The target is a DUF4279 domain-containing protein from Gammaproteobacteria: MNPYSFMISLRAKHPKEDLAFMDRLFAKRPQASWVAGEERITPRGTSIGGKRSNSYWVSRLTEEEIHSDTWQLEDYLEKTYKEVIPKIESLEAFLDSGGRLELYVSLYGSRNYGLVLNPGLLARLGAAGIELQLDIHPEK

The starting design is an 85-residue minibinder: GVRVRIRVKTSNNKAIDEVVVPGPGYEVEVDVELDEDEDDREVLEVYVILRRDGELLIVTRSYPVDAGRLDRDLIVKIEVEVDNN

The two are predicted to dock like this:
Amino acid sequence: MNPYSFMISLRAKHPKEDLAFMDRLFAKRPQASWVAGEERITPRGTSIGGKRSNSYWVSRLTEEEIHSDTWQLEDYLEKTYKEVIPKIESLEAFLDSGGRLELYVSLYGSRNYGLVLNPGLLARLGAAGIELQLDIHPEK
Amino acid sequence: GVRVRIRVKTSNNKAIDEVVVPGPGYEVEVDVELDEDEDDREVLEVYVILRRDGELLIVTRSYPVDAGRLDRDLIVKIEVEVDNN
């Protein structure tokens, strides 16, 4: 089977709550974040109209692109899940009030490739309320 | 006229766009931020902001991007072209 590579981000959304607590909970600064109801303003301060419909927080979990020869996605997601699980109790209120938490996976490959996501992993992510999004980037 | 050309290159996309400034006297500012599209996919928003004496025009362009590769696979090139007619 042809090789592939991937990167993983953790994304959180909420219809109302400020997500600044995520910085501390995961000991990470976000690549992007905003609060529901904030005016849409460009980074240099120009109002473009409208308001953010939800709060948003995203942080990269992989410092480097991970190659399938080193880690299969399934195995890396197991590792990631184990790192997140101790924090789930802190997220119960967030999820109960309408929060969404997802692992965003960017996938890269130049030829056909395949991967497995075993049912145990999928069941654990589902029970924890963690969505899995696969964003496939064809190359060449 | 004055034209603002936007070139965006990513690992899976190449886009070339042009914004025509509608007349003389506009200050042109370009701003860029990471955002989401309607399908929860990450996009690069490019705002071309045109200001002249109380007038504000904003032209927005959105490009799919891979946030995981932004620091090595994203090239945004802004060119301003001026001609005499």

The site on the target combines a sheet surface with neighbouring loops. The strands present basic residues (R11, K13, R60) alongside aromatics (W34, Y56, Y104, Y108). One loop region supplies R40, T42, P43, R44, T46, I48 and R52, while other loops carry the acidic E65 and E139. The binder faces this site with strands 3, 4 and 5 and the loop around its positions 66 to 72.

All the structures and effects on binding here are computational calls, not measurements. Each variant is built on the best design so far, the baseline, and compared with it.

The first variant pairs I49S with L56E, replacing binder side chains on strands 4 and 5 that both rest against target T46. With these substitutions applied, predicted binding is reduced, and neither is kept. The variant cannot be placed reliably on the target. A small hydroxyl and a charged group probably make a poorer seat for the threonine methyl, though their effects can't be separated.

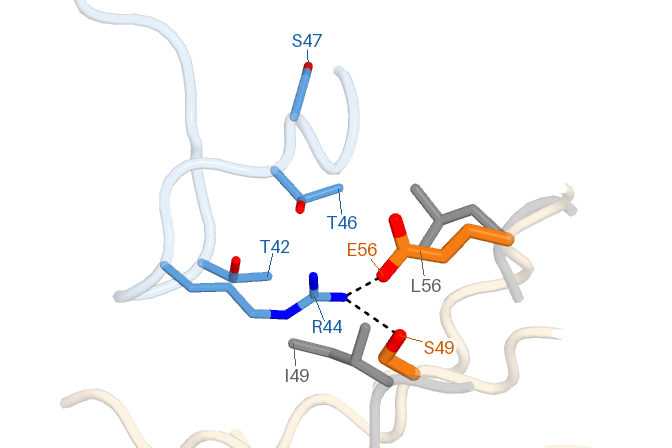
I49S and L56E, with old side chains in gray, new ones in orange, and target T42, R44, T46 and S47 in blue. The close-ups each come from a single predicted structure, whose polar contacts are dashed; the discussion ignores those that don't recur across predictions.

Let's talk about R51L, on strand 4, where the binder's arginine hydrogen-bonds to target T46. It is predicted to hurt binding, so R51 stays. No dependable bound arrangement emerges. Leucine is shorter and has no side-chain donor, so losing that polar contact is a plausible cause.

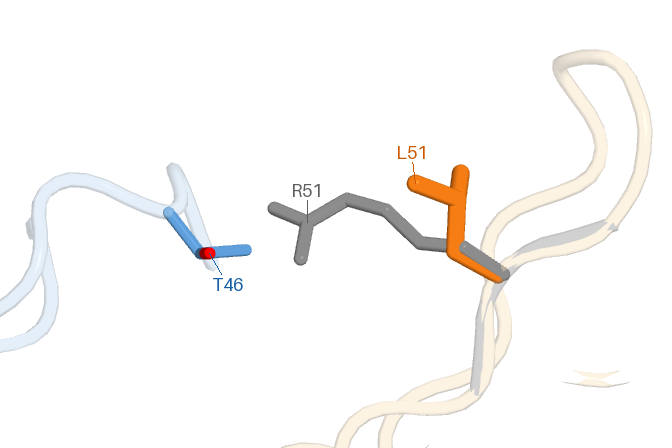
R51L beside target T46, with the variant laid onto the baseline's pose.

G68L adds a side chain to a binder loop glycine that only grazes target M7 and R60. Predicted affinity stays about at baseline, and the substitution is not carried forward. The leucine lies against target M7, I8 and R60, and its backbone hydrogen-bonds to R60. The extra packing may be offset by the loss of glycine's conformational freedom.

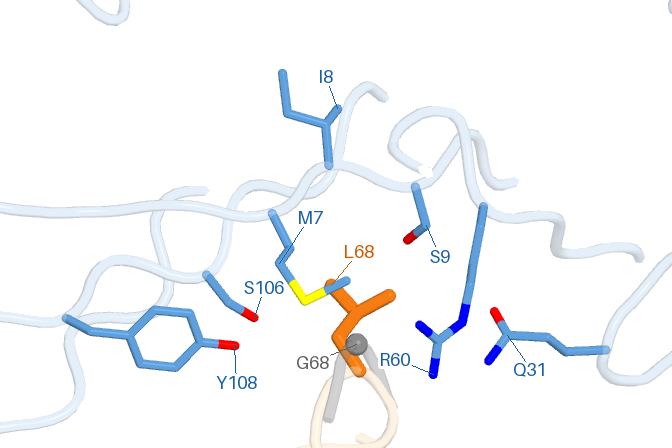
G68L among target M7, I8, S9, Q31, R60, S106 and Y108.

Next come E29R and E42D. Binder E29, on strand 3, forms a salt bridge with target R44, while binder E42, on strand 4, just brushes target Y56, V58 and Y104. With both applied, binding is expected to be roughly maintained, and the baseline stands. R29 leans on target R44 and hydrogen-bonds to its backbone and to T46, and D42 pairs with target R11. Binder D31 and R51 lose contacts with the target loop, so gains and losses may cancel.

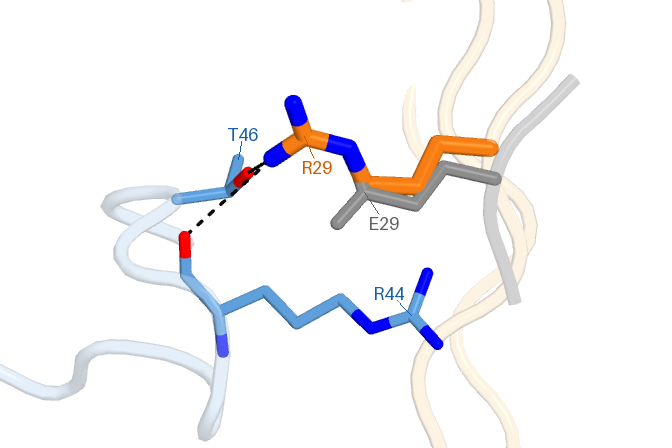
E29R next to target R44 and T46.

Consider R51Y, another replacement for the arginine that hydrogen-bonds to target T46. It hurts modelled binding and is dropped. The binder's placement becomes uncertain. Tyrosine can donate a hydrogen bond, yet it falls short as leucine does, which suggests that arginine's flexible reach or its charge matters here.

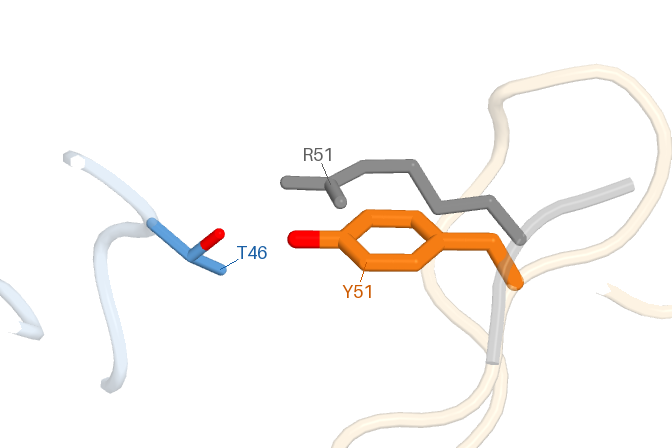
R51Y near target T46, with the variant superimposed on the baseline's pose.

A67L enlarges a binder loop alanine whose backbone hydrogen-bonds to target R60. Relative to the baseline, it raises predicted affinity, and it is carried forward. L67 now packs against target Y104. Elsewhere, binder L34 meets target A32 and binder E42 engages target R11 and Y56, while binder D66 loses its hydrogen bond to target S106. The likely benefit is that leucine covers an aromatic surface that alanine is too short to reach.

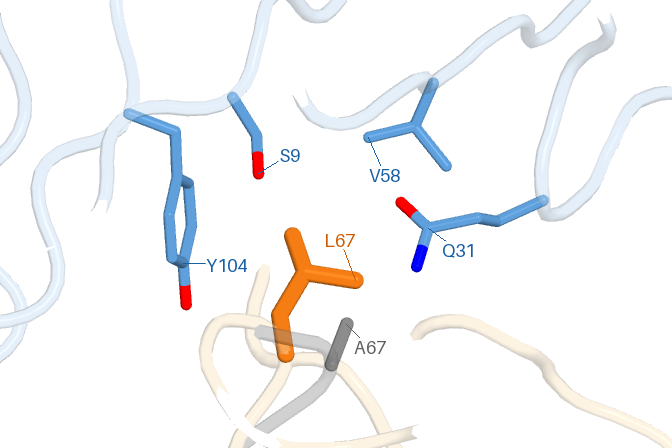
A67L with target S9, Q31, V58 and Y104.

D40L and I49R both fall on strand 4. Binder D40 makes a backbone hydrogen bond to target R11 and a salt bridge to K13, and binder I49 sits against target T46. With the pair applied, predicted binding is sharply reduced, so both are discarded. There is no trustworthy complex to inspect. Removing an acid and adding a base would plausibly suit this basic surface badly, but either substitution could dominate.

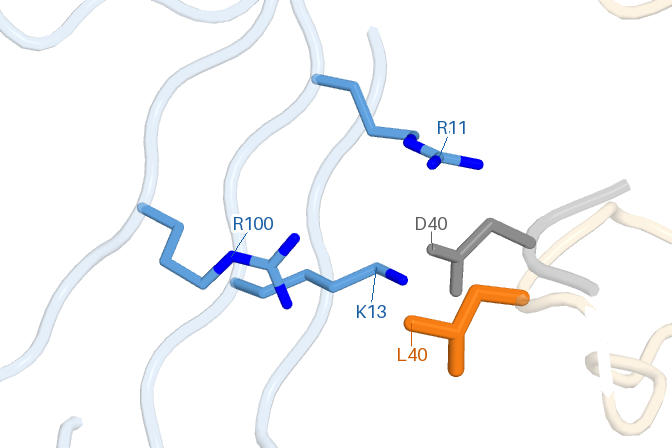
D40L facing target R11, K13 and R100.

Now take R69Y. This binder loop arginine forms salt bridges with target E65 and E139 and lies along Y108. The substitution is predicted to hurt binding and is not kept. Tyrosine still contacts target Y108 and hydrogen-bonds to E65, but a neutral ring probably can't make up for the charge pairing. Binder D31 also loses hydrogen bonds to the target loop as binder E29 gains them.

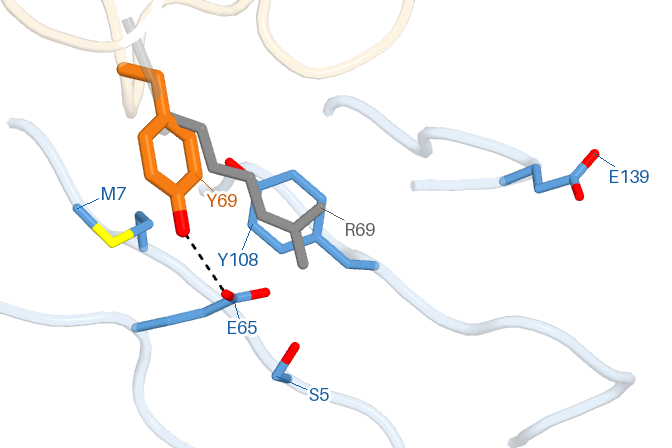
R69Y with target S5, M7, E65, Y108 and E139.

E42A trims the strand 4 glutamate, which in this baseline has a salt bridge to target R11 and a hydrogen bond to Y56. It keeps computed affinity near baseline and is not adopted. Alanine only skims target Y104, and binder E36 picks up a hydrogen bond to target Y56. The polar contacts of E42 seem to be worth little overall, perhaps because they barely repay the cost of stripping water from a carboxylate.

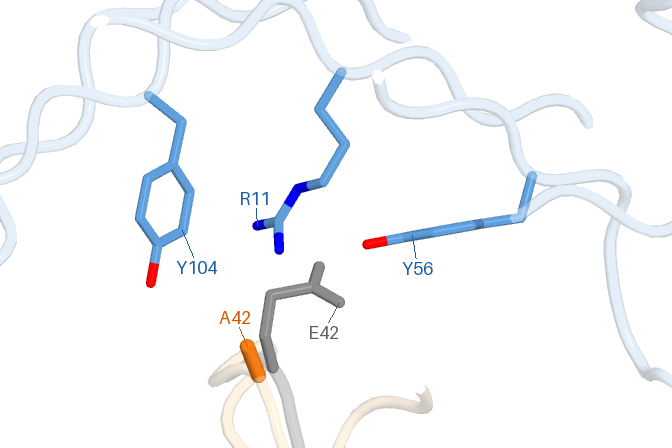
E42A with target R11, Y56 and Y104.

L34A and R69G shorten two binder residues: the strand 3 leucine touching target Q31 and A32, and the loop arginine engaging target E65, E139 and Y108. With both applied, binding is expected to be much weaker, and the baseline holds. No convincing docked structure results. Losing the salt bridges fits the R69Y result, though lost leucine packing or a floppier loop may contribute.

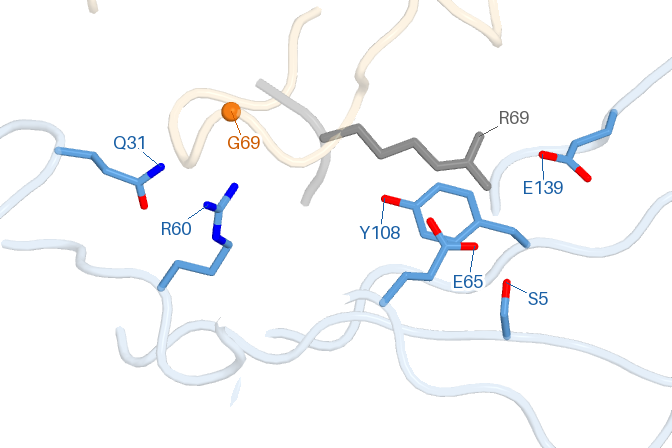
R69G laid onto the baseline's pose, with target S5, Q31, R60, E65, Y108 and E139.

Let's look at L70Q, where the binder's loop leucine makes only glancing contact with target Q31 and R60. It hurts predicted binding, so leucine stays. Glutamine finds no lasting partner on the target, and the contact shifts elsewhere don't clearly explain the drop. L70 may help shape the binder's own loop.

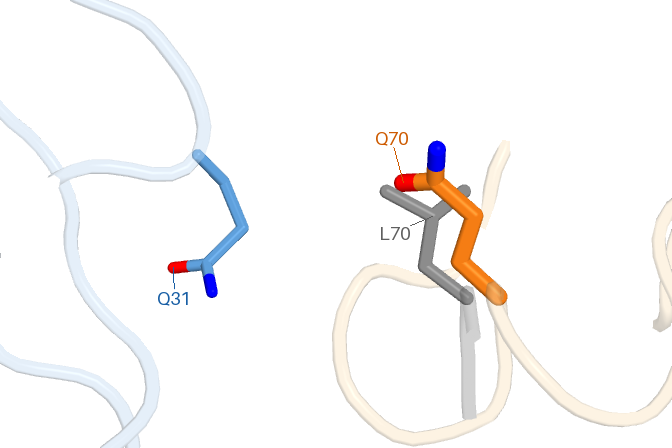
L70Q near target Q31.

E29W comes with R69L. Binder E29 now sits at the fringe of target R44 and T46, while binder R69 holds target E65, E139 and Y108. Against the baseline, the pair lowers predicted affinity steeply and is set aside. The modelled complex is too uncertain to read contacts from. Every variant lacking R69 has lost ground, which points to its charge, although the bulky tryptophan may share the blame here.

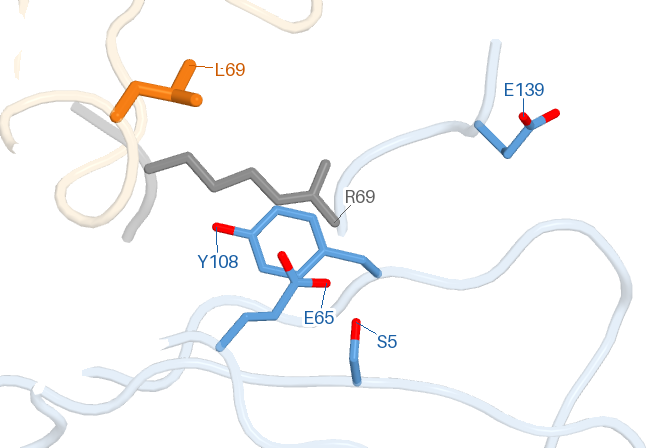
R69L with target S5, E65, Y108 and E139.

V32M changes a strand 3 valine that is scarcely in contact with target P43. With it applied, predicted binding is enhanced, and it joins A67L in the baseline. Methionine is just as marginal against P43, and binder N12 loses a hydrogen bond to target H137, so the contacts don't account for the gain. An effect on the binder's own packing is possible.

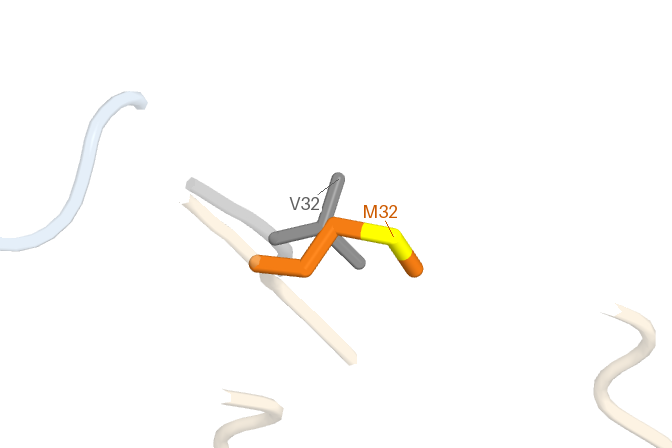
V32M, with no target residue close enough to be drawn.

Let's talk about E36V. This strand 3 glutamate forms salt bridges with target R11 and K13 and rests on Y56. The substitution is predicted to hurt binding badly, and the baseline is unchanged. Valine nestles against target W34 and Y56 but cannot pair with the charges. Binder L34, L67 and G68 also lose their respective contacts with target A32, Y104 and S106, so in this background the new packing apparently doesn't cover the losses.

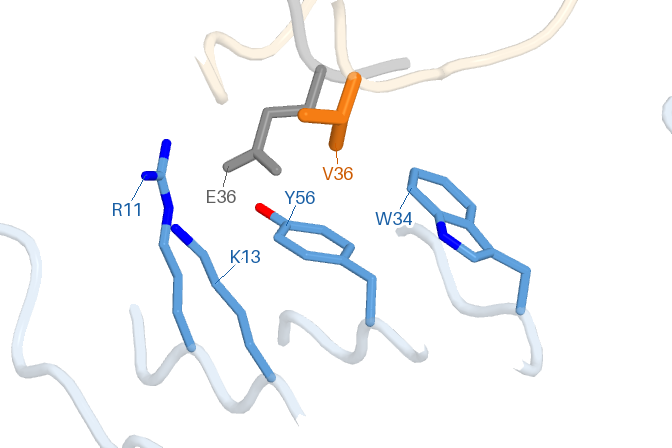
E36V among target R11, K13, W34 and Y56.

I58F and R72H alter the strand 5 isoleucine lying against target I48 and the loop arginine paired with target E65. Compared with the baseline, they lower computed affinity greatly, and neither is kept. F58 still meets target I48, whereas H72 has no stable target contact. The missing salt bridge is a reasonable suspect, but the larger ring could also fit poorly.

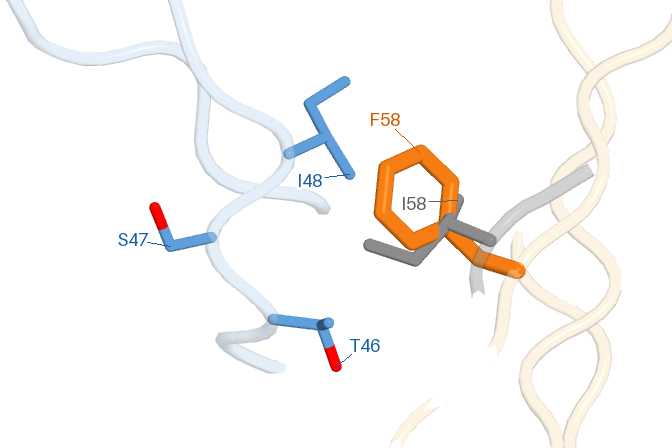
I58F beside target T46, S47 and I48.

The next variant combines E36V with E42P. Both binder glutamates pair with target R11 and contact Y56, and E36 also reaches target K13. With the two applied, binding is predicted to be enhanced, and both enter the baseline. V36 sits against target W34 and Y56, and P42 against target Y104. Binder D35 gains packing with target W34, as does binder L56 with target T46.

Since E36V alone does so poorly on the same baseline, proline makes the difference when valine is present. Perhaps the two form a continuous nonpolar patch over the aromatics, which a remaining glutamate would interrupt. E42P is not tested alone, so we can't tell whether it needs the valine.

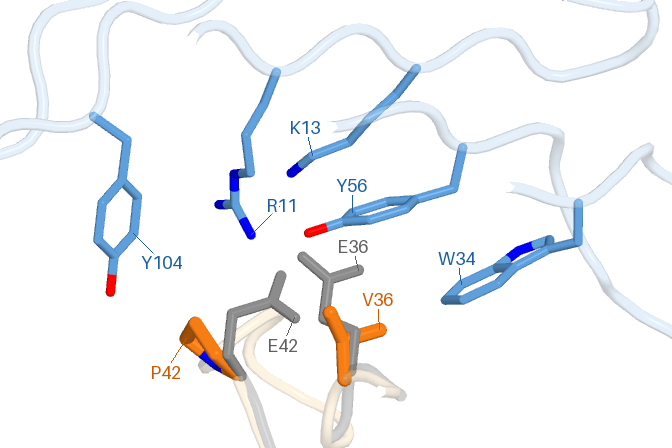
E36V and E42P with target R11, K13, W34, Y56 and Y104.

Consider D31F together with G68H. Binder D31, on strand 3, fits against target T42, P43 and R44, hydrogen-bonding to T42 and the R44 backbone. The backbone of binder G68 bonds to target R60 and S106. The pair hurts predicted binding severely and is dropped. H68 spreads across target M7, I8, S9, Y104 and S106, bonding to both serines, while F31 keeps only packing with target T42 and P43. Lost aspartate hydrogen bonds or crowding by histidine could each outweigh the added contacts.

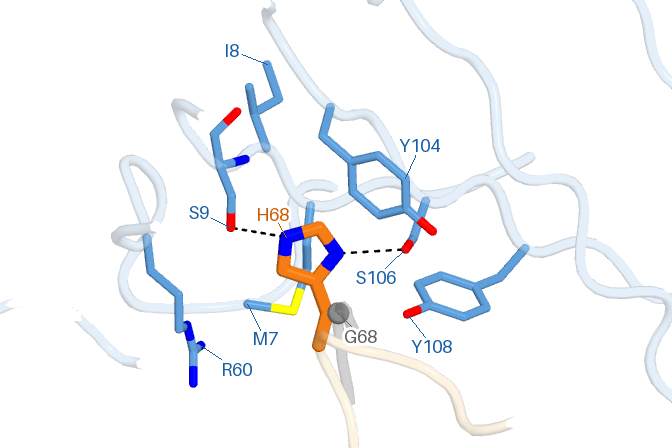
G68H among target M7, I8, S9, R60, Y104, S106 and Y108.

D31N swaps that same aspartate, with its bonds to target T42 and the R44 backbone, for a neutral amide of similar size. It lowers predicted affinity from baseline, so D31 stays. N31 touches target T42 but makes neither hydrogen bond, and binder E29 gains contacts with that loop. Shape alone seems insufficient, probably because the loop prefers a charged group with both oxygens able to accept hydrogen bonds.

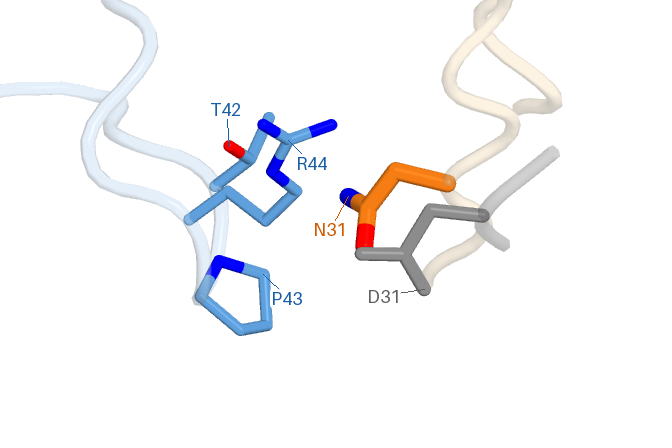
D31N against target T42, P43 and R44.

D31M puts a long nonpolar side chain in place of the aspartate held against target T42, P43 and R44. With it applied, expected binding is greatly reduced, and it is not kept. Methionine packs with target T42 and P43 but makes no hydrogen bonds there. As in the other position 31 variants, binder E33, D35 and Y47 lose packing contacts, suggesting that the carboxylate helps seat this whole side of the binder.

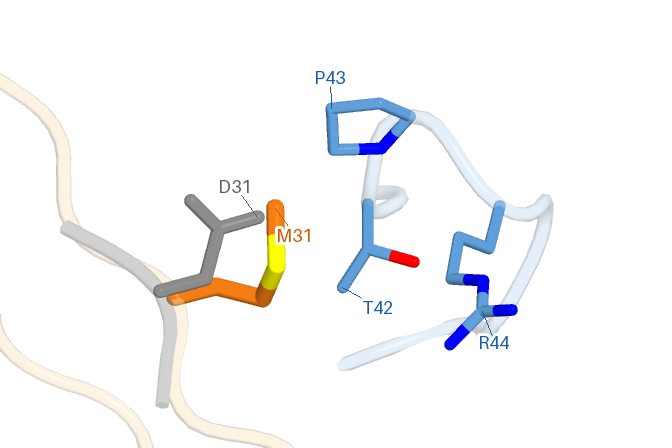
D31M beside target T42, P43 and R44.

The best design overall carries V32M, E36V, E42P and A67L, and is predicted to bind far better than the start: GVRVRIRVKTSNNKAIDEVVVPGPGYEVEVDMELDVDEDDRPVLEVYVILRRDGELLIVTRSYPVDLGRLDRDLIVKIEVEVDNN

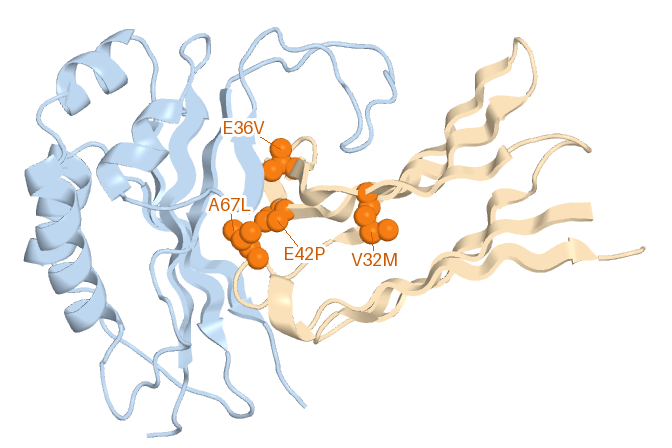
The final complex, with the target in pale blue, the binder in pale orange, and the side chains that differ from the start as orange spheres.

For this target, the predictions favor nonpolar side chains over the aromatic part of the sheet, with matched charges around them. On the binder, that means leucine at 67 and proline at 42 against target Y104, and valine at 36 against target W34 and Y56, with the valine favored only alongside the proline. Methionine is preferred to valine at 32, for reasons the contacts leave open.

Among the binder's polar positions, single substitutions best support aspartate at 31 for target T42 and R44, arginine at 51 for target T46, and arginine at 69 for target E65 and E139. The best design also keeps acids at 33, 35 and 40 facing target R52, R40 and K13, arginine at 72 facing target E65, and aliphatic residues at 49, 56 and 58 against target T46 and I48, though none of these is tested alone.

The predictions argue against neutralizing binder D31, replacing R51 or R69 with uncharged residues, or putting glutamine at 70. They also show no benefit from bulk at binder position 68, where the variants with larger side chains touch more of the target without improving modelled binding.